Engineering an antibody Fv against toluene 4-monooxygenase protein C

The target was toluene 4-monooxygenase protein C: MAWTDVASLDEVWEGDVLEVTAGAEQVLLAHLPGGALRAYQAVCPHSRFPLVNGAVEDGVLTCAAHHWEFDLATGESLNPSDCRLYSFPVRADGERIIVGIPPDGRRHYHRCRGDATAAPTGRRFS

The starting Fv had a heavy chain (HC) and a light chain (LC), each numbered sequentially: VH: EVQLVESGGGLVQPGRSLRLSCTASGFTLSDYDMSWVRQAPGKGLEWVAEIDSEAYGLHTEYAESVKGRFTISRDDSKSIVYLQMNSLRTEDTALYYCTRLNEEEDDDGVVTVIGMDVWGKGTTVTVSS VL: DIQMTQSPSSVSASVGDRVTITCRASQSVYSFLNWYQQKPGKAPKLLIYAIDSLYSGVPSRFSGSGSGTDFTLTISSLQPEDFASYFCQQEFGDVYTFGGGTKVEME

Predicted structure:
């Protein structure tokens, strides 16, 4: 695991997200209410639209393109279900945020399937 | 001997319709997203349309220049991809390539997008009065 | 739409030369950037995907680099079979855009 200093705590306020670069990766930081940090893939697993452009409300990120919804605490999709953002280890070290990048030379993200038999709100756009 | 073979091109008048076919062999078409790319004489490459595999929901997307006029579809049981072209215009004149969109998924579910790794030879569409 | 600006539009070069082609996106395409080679009368062939990964069978004299909006294709020592047109292509989102192409021709 390659740990990379990506931001200070005051660059991403509680309840908000920030896109940062860690080596060859683009990473979405989430600073949750209560102070917890999360780090995810920067692009939507549906259509690769930037997640940082999405609306965040009550710990839920809604992607701007097709309105897929993700729980920022877990990275799991809420609408549609059955999708999970790729997650990176993250922690604060003093005032700095550091993100763990696997040293495998790859860029990390999930692509999620559309399910033709299930149609929750926001699925099957693109 | 992975292969894509386009057919159905020809000379048509503006406002008419034409359907292109792309026959795939040497691989399982249903595993892949597919697309059409065109090249006007002496010009560069222009992406036209894309259709996802059934596993990704058969979603389609179109270049703005053809949206509402062209329809991409697939019949995986016949290993054929289609492009229905309606309301043809002179600016649609081009060599039309069928392409395979490839990606790799590892054991962790991490995807690497590879791009258009197989191309046909193309079929020529000429729209002229 | 994301515009892909390729430069130069053409380059005259000799066998053995180092050739560098650039591609600039109007917004970040993250790592979803590919390079294709096209010879006259032939379909394009994939050279490089994900910025810097060589497609199977592509000679190691081809390399890709860059990030975000600025990308480079390099041919370290031009061979006779490398005289062709080269296109960058972004695969970000569901809309795919090609650069205008760069013709590499014999000096």
């Amino acid at each position: 695991m390659a740990w990379t200093d990506v931001a200070s705590l005051d660059e991403v306020w509680e309840g908000d997200v920030l896109e940062v670069t860690a080596g060859a990766e683009q990473v979405l930081l989430a600073h949750l209410p209560g102070g917890a940090l999360r780090a995810y893939q920067a692009v939507c697993p549906h259509s690769r639209f930037p997640l940082v452009n999405g609306a965040v409300e009550d710990g839920v990120l809604t992607c701007a393109a097709h309105h897929w919804e993700f729980d920022l605490a877990t990275g799991e999709s809420l609408n549609p279900s059955d999708c999970r953002l790729y997650s990176f280890p993250v922690r604060a070290d003093g005032e700095r945020i550091i993100v763990g990048i696997p040293p495998d030379g790859r860029r990390h993200y999930h692509r999620c399937r559309g399910d033709a038999t299930a149609a929750p709100t926001g699925r099957r756009f693109s | 001997e992975v292969q894509l073979v386009e057919s159905g091109g020809g000379l048509v008048q503006p406002g008419r319709s034409l359907r292109l076919s792309c026959t795939a062999s040497g691989f399982t078409l249903s595993d892949y997203d597919m697309s059409w790319v065109r090249q006007a004489p002496g010009k560069g490459l222009e992406w036209v349309a894309e259709i996802d595999s059934e596993a990704y929901g058969l979603h389609t997307e179109y270049a703005e220049s053809v949206k509402g006029r062209f329809t991409i579809s697939r019949d995986d049981s016949k290993s054929i991809v289609y492009l229905q072209m309606n309301s043809l215009r002179t600016e649609d004149t081009a060599l039309y390539y069928c392409t395979r969109l490839n990606e790799e998924e590892d054991d962790d579910g991490v995807v690497t997008v590879i791009g258009m790794d197989v191309w046909g030879k193309g079929t020529t569409v000429t729209v002229s009065s | 739409d994301i515009q892909m600006t390729q430069s130069p539009s053409s380059v005259s070069a000799s066998v053995g030369d180092r050739v560098t082609i650039t591609c600039r996106a109007s917004q970040s395409v993250y790592s979803f950037l590919n390079w294709y080679q096209q010879k006259p009368g032939k379909a394009p062939k994939l050279l490089i995907y994900a910025i810097d990964s060589l497609y199977s069978g592509v000679p190691s004299r081809f390399s890709g680099s860059g990030s975000g909006t600025d990308f480079t294709l390099t041919i370290s020592s031009l061979q006779p079979e490398d005289f062709a047109s080269y296109f960058c292509q972004q695969e970000f989102g569901d809309v795919y855009t090609f650069g205008g192409g760069t013709k590499v021709e014999m000096e």

All structures and effects on binding were computed predictions, not measurements.

The first variant carried LC Ser31→Gly in CDR-L1, where the serine lay against target Arg107. With this edit in the sequence, predicted affinity was higher, and the variant became the running best. Glycine only grazed Arg107, but the pose shifted: LC Glu91 gained a salt bridge to target Arg48, and LC Asp94 and Tyr96 hydrogen-bonded to target Ser47 and Arg48, respectively. Removing the side chain probably let CDR-L3 settle closer.

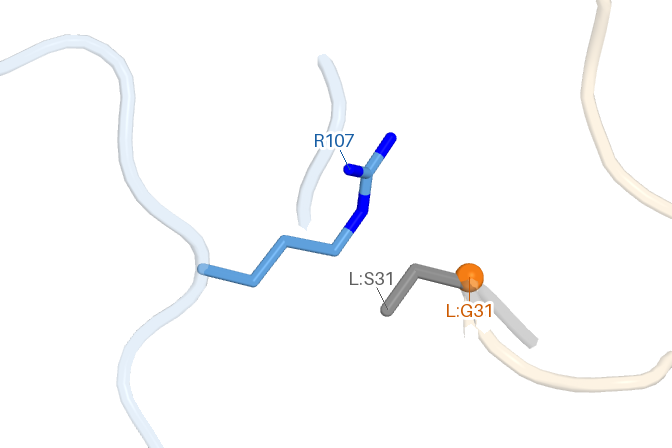
LC Ser31→Gly beside target Arg107, with the old side chain gray, the new residue orange and the target blue. These views use one predicted model apiece and draw its polar contacts as dashes; the text follows the consensus of the predictions, so the two can differ.

HC Leu58→Phe replaced a CDR-H2 leucine that had no lasting contact with the target. Predicted binding stayed put, and leucine was retained. The ring found no steady partner either, and losing the hydrogen bond from LC Asp94 to target Ser47 apparently cost little.

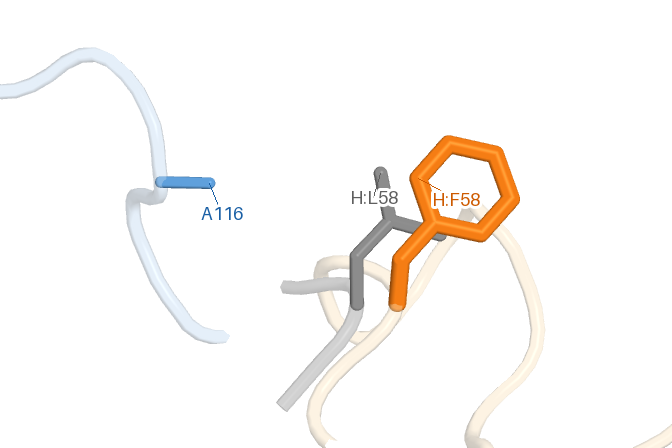
HC Leu58→Phe with target Ala116.

HC Tyr56→Ile, also in CDR-H2, changed a residue resting on target Arg111, Cys112 and Arg113. Set against the running best, the variant was inferior in modelled binding and was dropped. Isoleucine reached only Arg113, while HC Asp52 lost its salt bridge to target Arg111 and LC Asp94 its bond to target Ser47. The broad ring seemed to cover this stretch better than a short, branched side chain.

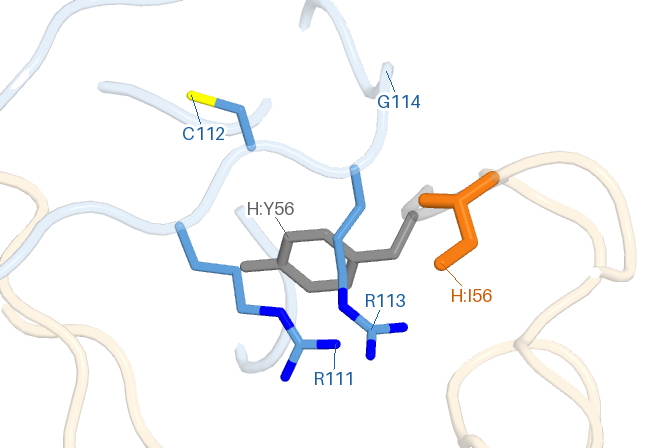
HC Tyr56→Ile with target Arg111, Cys112, Arg113 and Gly114.

HC Leu58→Trp put a larger ring in place of the unengaged CDR-H2 leucine. Once it was in, computed affinity was unchanged, and the running best stood. Tryptophan merely brushed target Ala116, and LC Asp94 again released target Ser47. The position probably lay too far out for bulk to matter.

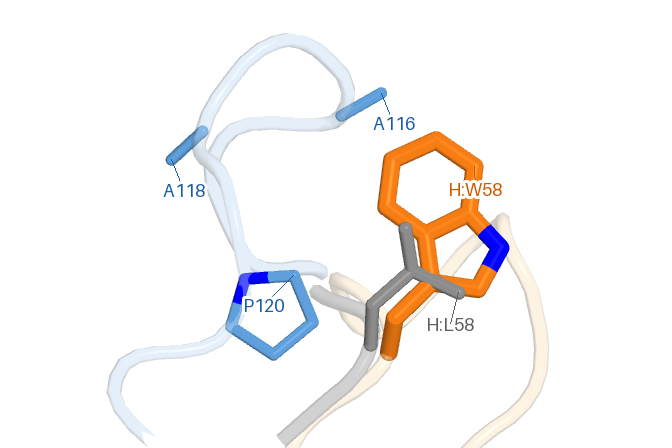
HC Leu58→Trp with target Ala116, Ala118 and Pro120.

LC Tyr30→Glu altered a CDR-L1 tyrosine that hydrogen-bonded to target Glu19 and lay across Glu19, Gln26, Ala42, Val43 and Pro50. Predicted binding fell sharply, and the edit was discarded. Glutamate still touched Gln26 but brought its negative charge near that of Glu19. The pose moved, LC Phe92 left target Arg48 and Phe49, and HC Asp108 lost a backbone hydrogen bond to target His110. Loss of the ring was the likely cause, perhaps compounded by repulsion.

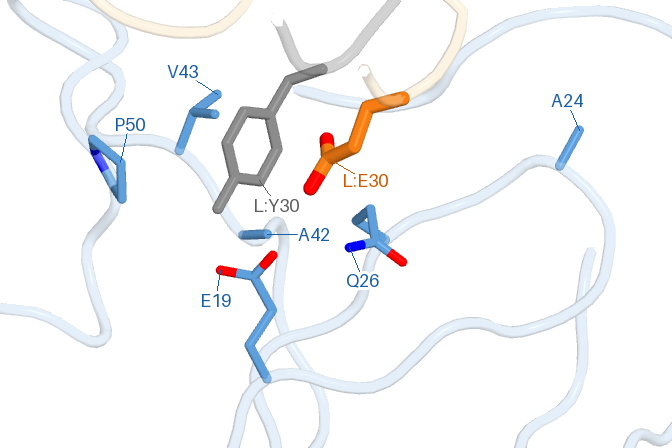
LC Tyr30→Glu with target Glu19, Gln26, Ala42, Val43 and Pro50.

LC Phe92→Tyr added a hydroxyl to a CDR-L3 ring that contacted target Val43, Arg48, Phe49 and Pro50. Compared with the running best, modelled binding was far inferior, so phenylalanine stayed. In a shifted pose, tyrosine kept only Val43 and Pro50, and the salt bridge from LC Glu91 to target Arg48 broke. This largely nonpolar patch may have had neither room nor a partner for the hydroxyl.

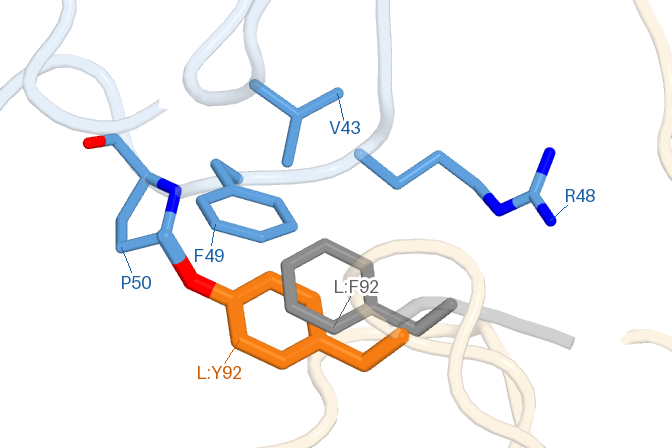
LC Phe92→Tyr with target Val43, Arg48, Phe49 and Pro50.

HC Asp52→Gln neutralized a CDR-H2 residue that formed a salt bridge with target Arg111. With glutamine present, expected affinity was about the same, and the edit was not adopted. Glutamine scarcely reached Arg111, and the bond from LC Asp94 to target Ser47 disappeared. The bridge was perhaps dispensable because HC Asp33 and Glu103 also paired with that arginine.

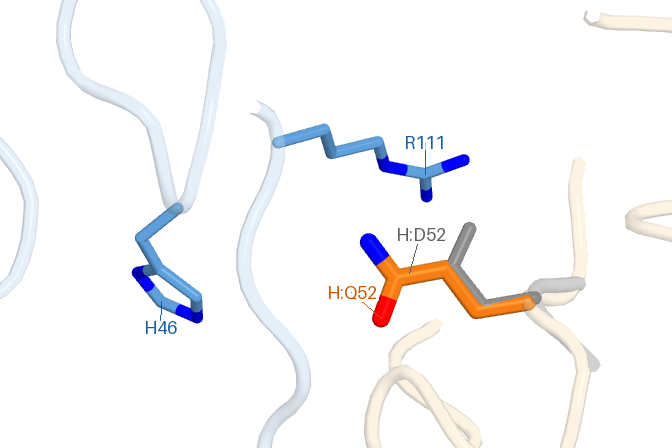
HC Asp52→Gln with target His46 and Arg111.

LC Tyr30→Val put a small nonpolar residue where the CDR-L1 ring spanned target strand residues Glu19 and Gln26 and loop residues Ala42, Val43 and Pro50. Computed binding went down steeply, and tyrosine was kept. Valine made no stable contact, and the Fv moved. HC Ala55 gained a backbone hydrogen bond to target Gly114, and LC Asp94 a salt bridge to target Arg48, but backbone bonds to target His110 and Arg48 were lost, as was LC Phe92's contact with target Val43. Since an uncharged replacement also fared badly, the tyrosine's reach and hydrogen bond probably anchored the pose.

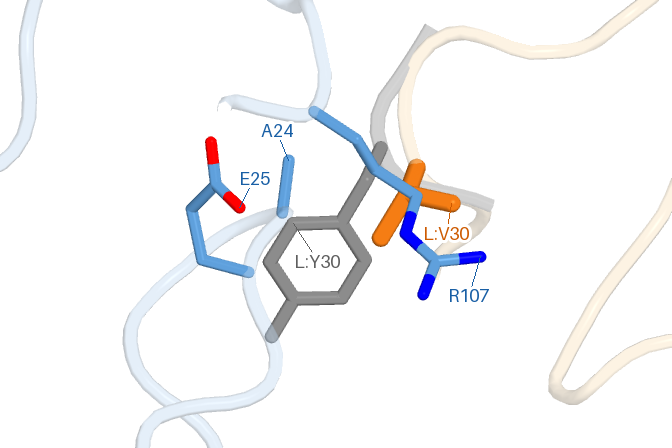
LC Tyr30→Val, with the old binder laid onto the new pose, beside target Ala24, Glu25 and Arg107.

HC Val110→Glu changed a CDR-H3 valine nestled against target Tyr86, Arg106 and His108. The variant was far inferior to the running best in predicted binding and was set aside. Glutamate kept the Tyr86 contact and gained a salt bridge to Arg106 and a hydrogen bond to His108, while HC Asp108 lost its backbone bond to target His110. These contacts did not readily explain so large a drop, though stripping water from the carboxylate may have cost more than its new bonds repaid.

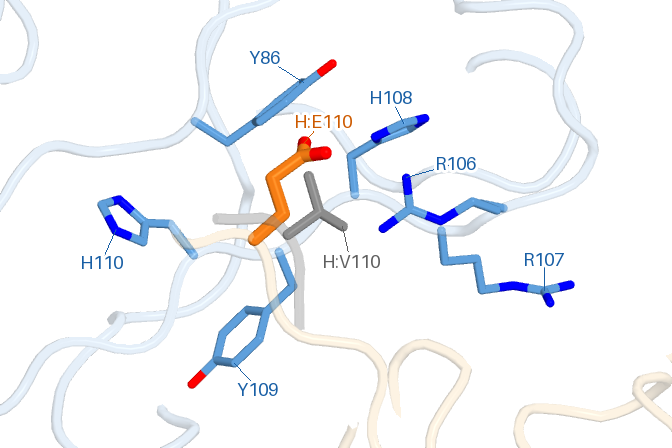
HC Val110→Glu with target Tyr86 and Arg106 through His110.

LC Ile51→Leu moved the branch point of a CDR-L2 side chain that leaned on target Arg107. With this edit made, modelled affinity was lower, so isoleucine remained. Leucine hardly touched Arg107, and the CDR-L3 bonds to target Ser47 and Arg48 gained in the first variant were lost. Isoleucine's shape may have helped seat the light chain.

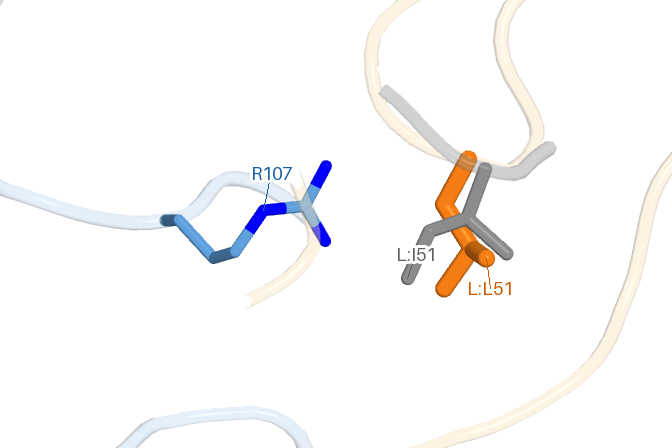
LC Ile51→Leu with target Arg107.

LC Phe92→Asp substituted a short acid for the CDR-L3 ring lying on target Val43, Arg48, Phe49 and Pro50. Predicted binding went down, and the edit was rejected. Aspartate only skimmed Arg48 and Pro50. As the pose shifted, HC Val113 met target Tyr109, but LC Glu91 lost its backbone bond to target Arg48 and LC Asp94 its bond to target Ser47. A charged group probably made a poor cover for this patch, despite the nearby arginine.

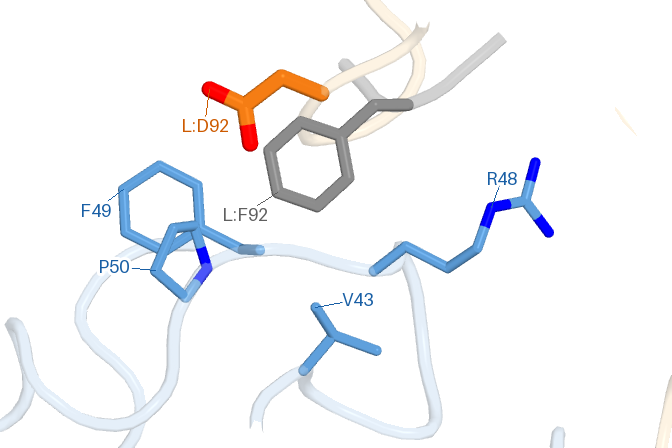
LC Phe92→Asp with target Val43, Arg48, Phe49 and Pro50.

LC Phe92→Leu exchanged the same ring, with the same contacts, for a smaller aliphatic group. Against the running best, computed binding was superior, and the edit was carried forward. Leucine rested only on target Pro50, but new backbone-to-backbone hydrogen bonds joined LC Gly93 to target Ser47 and Arg48, and LC Asp94 to Ser47. The earlier hydrogen bonds from LC Asp94 and Tyr96 were lost. A compact side chain that remained nonpolar probably let the two backbones pair.

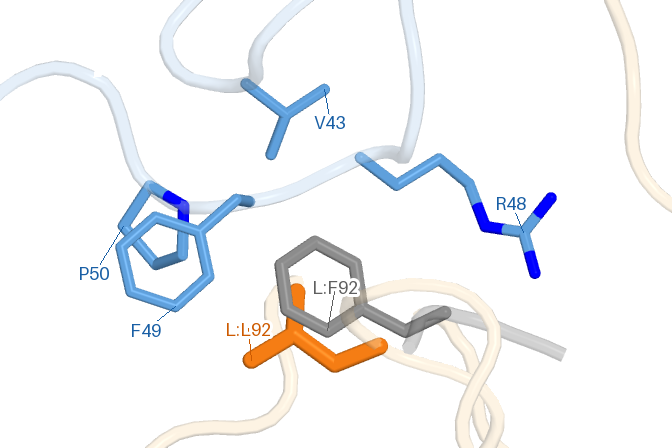
LC Phe92→Leu with target Val43, Arg48, Phe49 and Pro50.

LC Glu91→Ser shortened the neighboring CDR-L3 residue, which made a backbone hydrogen bond to target Arg48. Once serine was in place, predicted affinity was higher, giving a new running best. The backbone bond survived and LC Tyr96 regained its bond to Arg48, while LC Gly93 lost its bond to target Ser47. This exchange did not clearly explain the gain, although the smaller residue may have eased crowding.

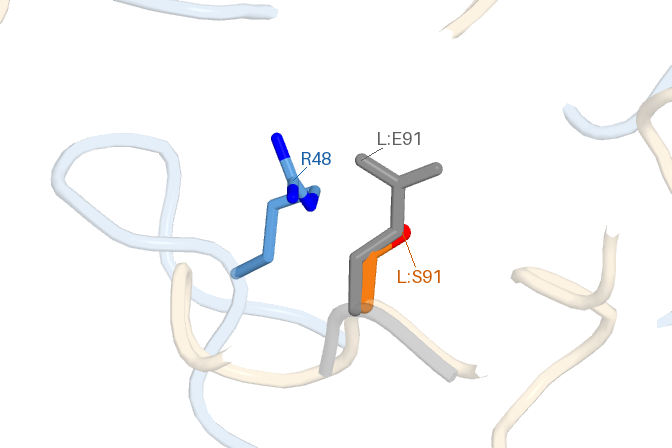
LC Glu91→Ser with target Arg48.

HC Asp106→Tyr replaced a CDR-H3 acid that formed a salt bridge with target Arg106. Modelled binding held level, and aspartate was retained. Tyrosine lay against Arg106 while HC Asp108 picked up a salt bridge to it, which likely compensated.

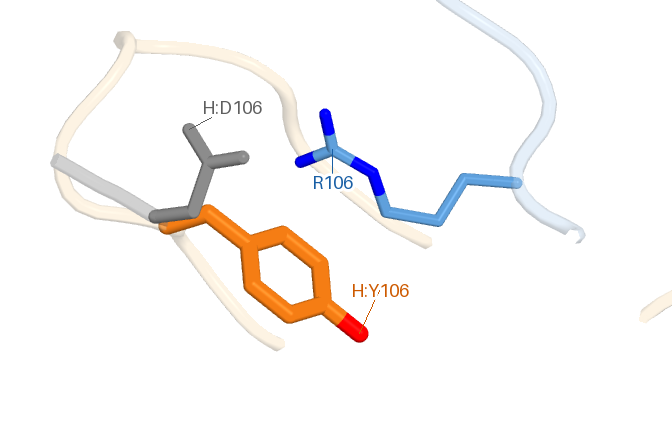
HC Asp106→Tyr with target Arg106.

HC Ala55→Glu lengthened a CDR-H2 residue that touched target Phe125. In predicted binding the variant was indistinguishable from the running best, which stayed as it was. Glutamate left Phe125 to pack and form a salt bridge with target Arg113, and HC Glu61 gained a hydrogen bond to target His66. The polar gains may simply have balanced the lost nonpolar contact.

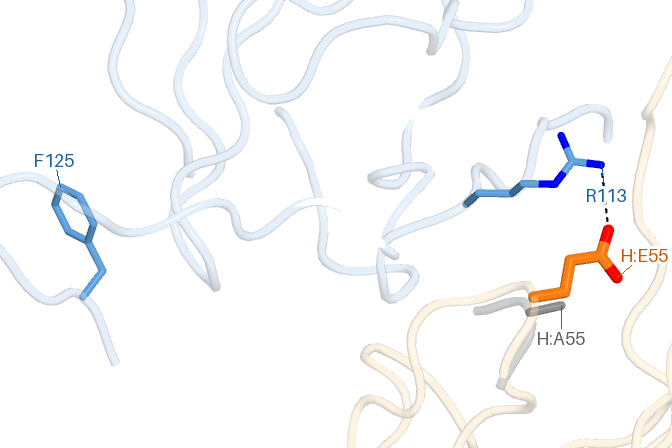
HC Ala55→Glu with target Arg113 and Phe125.

The best design overall combined LC Ser31→Gly, Phe92→Leu and Glu91→Ser. It had a confidently modelled interface and was predicted to bind far better than the start: VH: EVQLVESGGGLVQPGRSLRLSCTASGFTLSDYDMSWVRQAPGKGLEWVAEIDSEAYGLHTEYAESVKGRFTISRDDSKSIVYLQMNSLRTEDTALYYCTRLNEEEDDDGVVTVIGMDVWGKGTTVTVSS VL: DIQMTQSPSSVSASVGDRVTITCRASQSVYGFLNWYQQKPGKAPKLLIYAIDSLYSGVPSRFSGSGSGTDFTLTISSLQPEDFASYFCQQSLGDVYTFGGGTKVEME

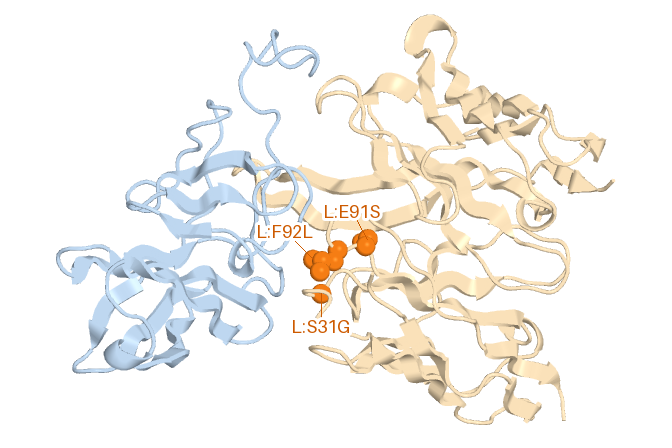
The final complex, with the target pale blue, the binder pale orange and side chains that differ from the start as orange spheres.

Against this target, the predictions favored tyrosine at LC 30, spanning the surface from target Glu19 to Pro50, and at HC 56, along target Arg111 to Arg113. They favored small residues at LC 31 and 91 and a compact nonpolar one at LC 92, with the CDR-L3 backbone bonded to target Ser47 and Arg48. Valine was preferred to glutamate at HC 110, and isoleucine to leucine at LC 51. Heavy-chain acids met the target's arginines, yet single charge edits at HC 52, 55 and 106 made little difference, as did added bulk at HC 58. The changes to avoid were removing either of those tyrosines, putting a polar group at LC 92 and placing an acid at HC 110, even though it offered a new salt bridge.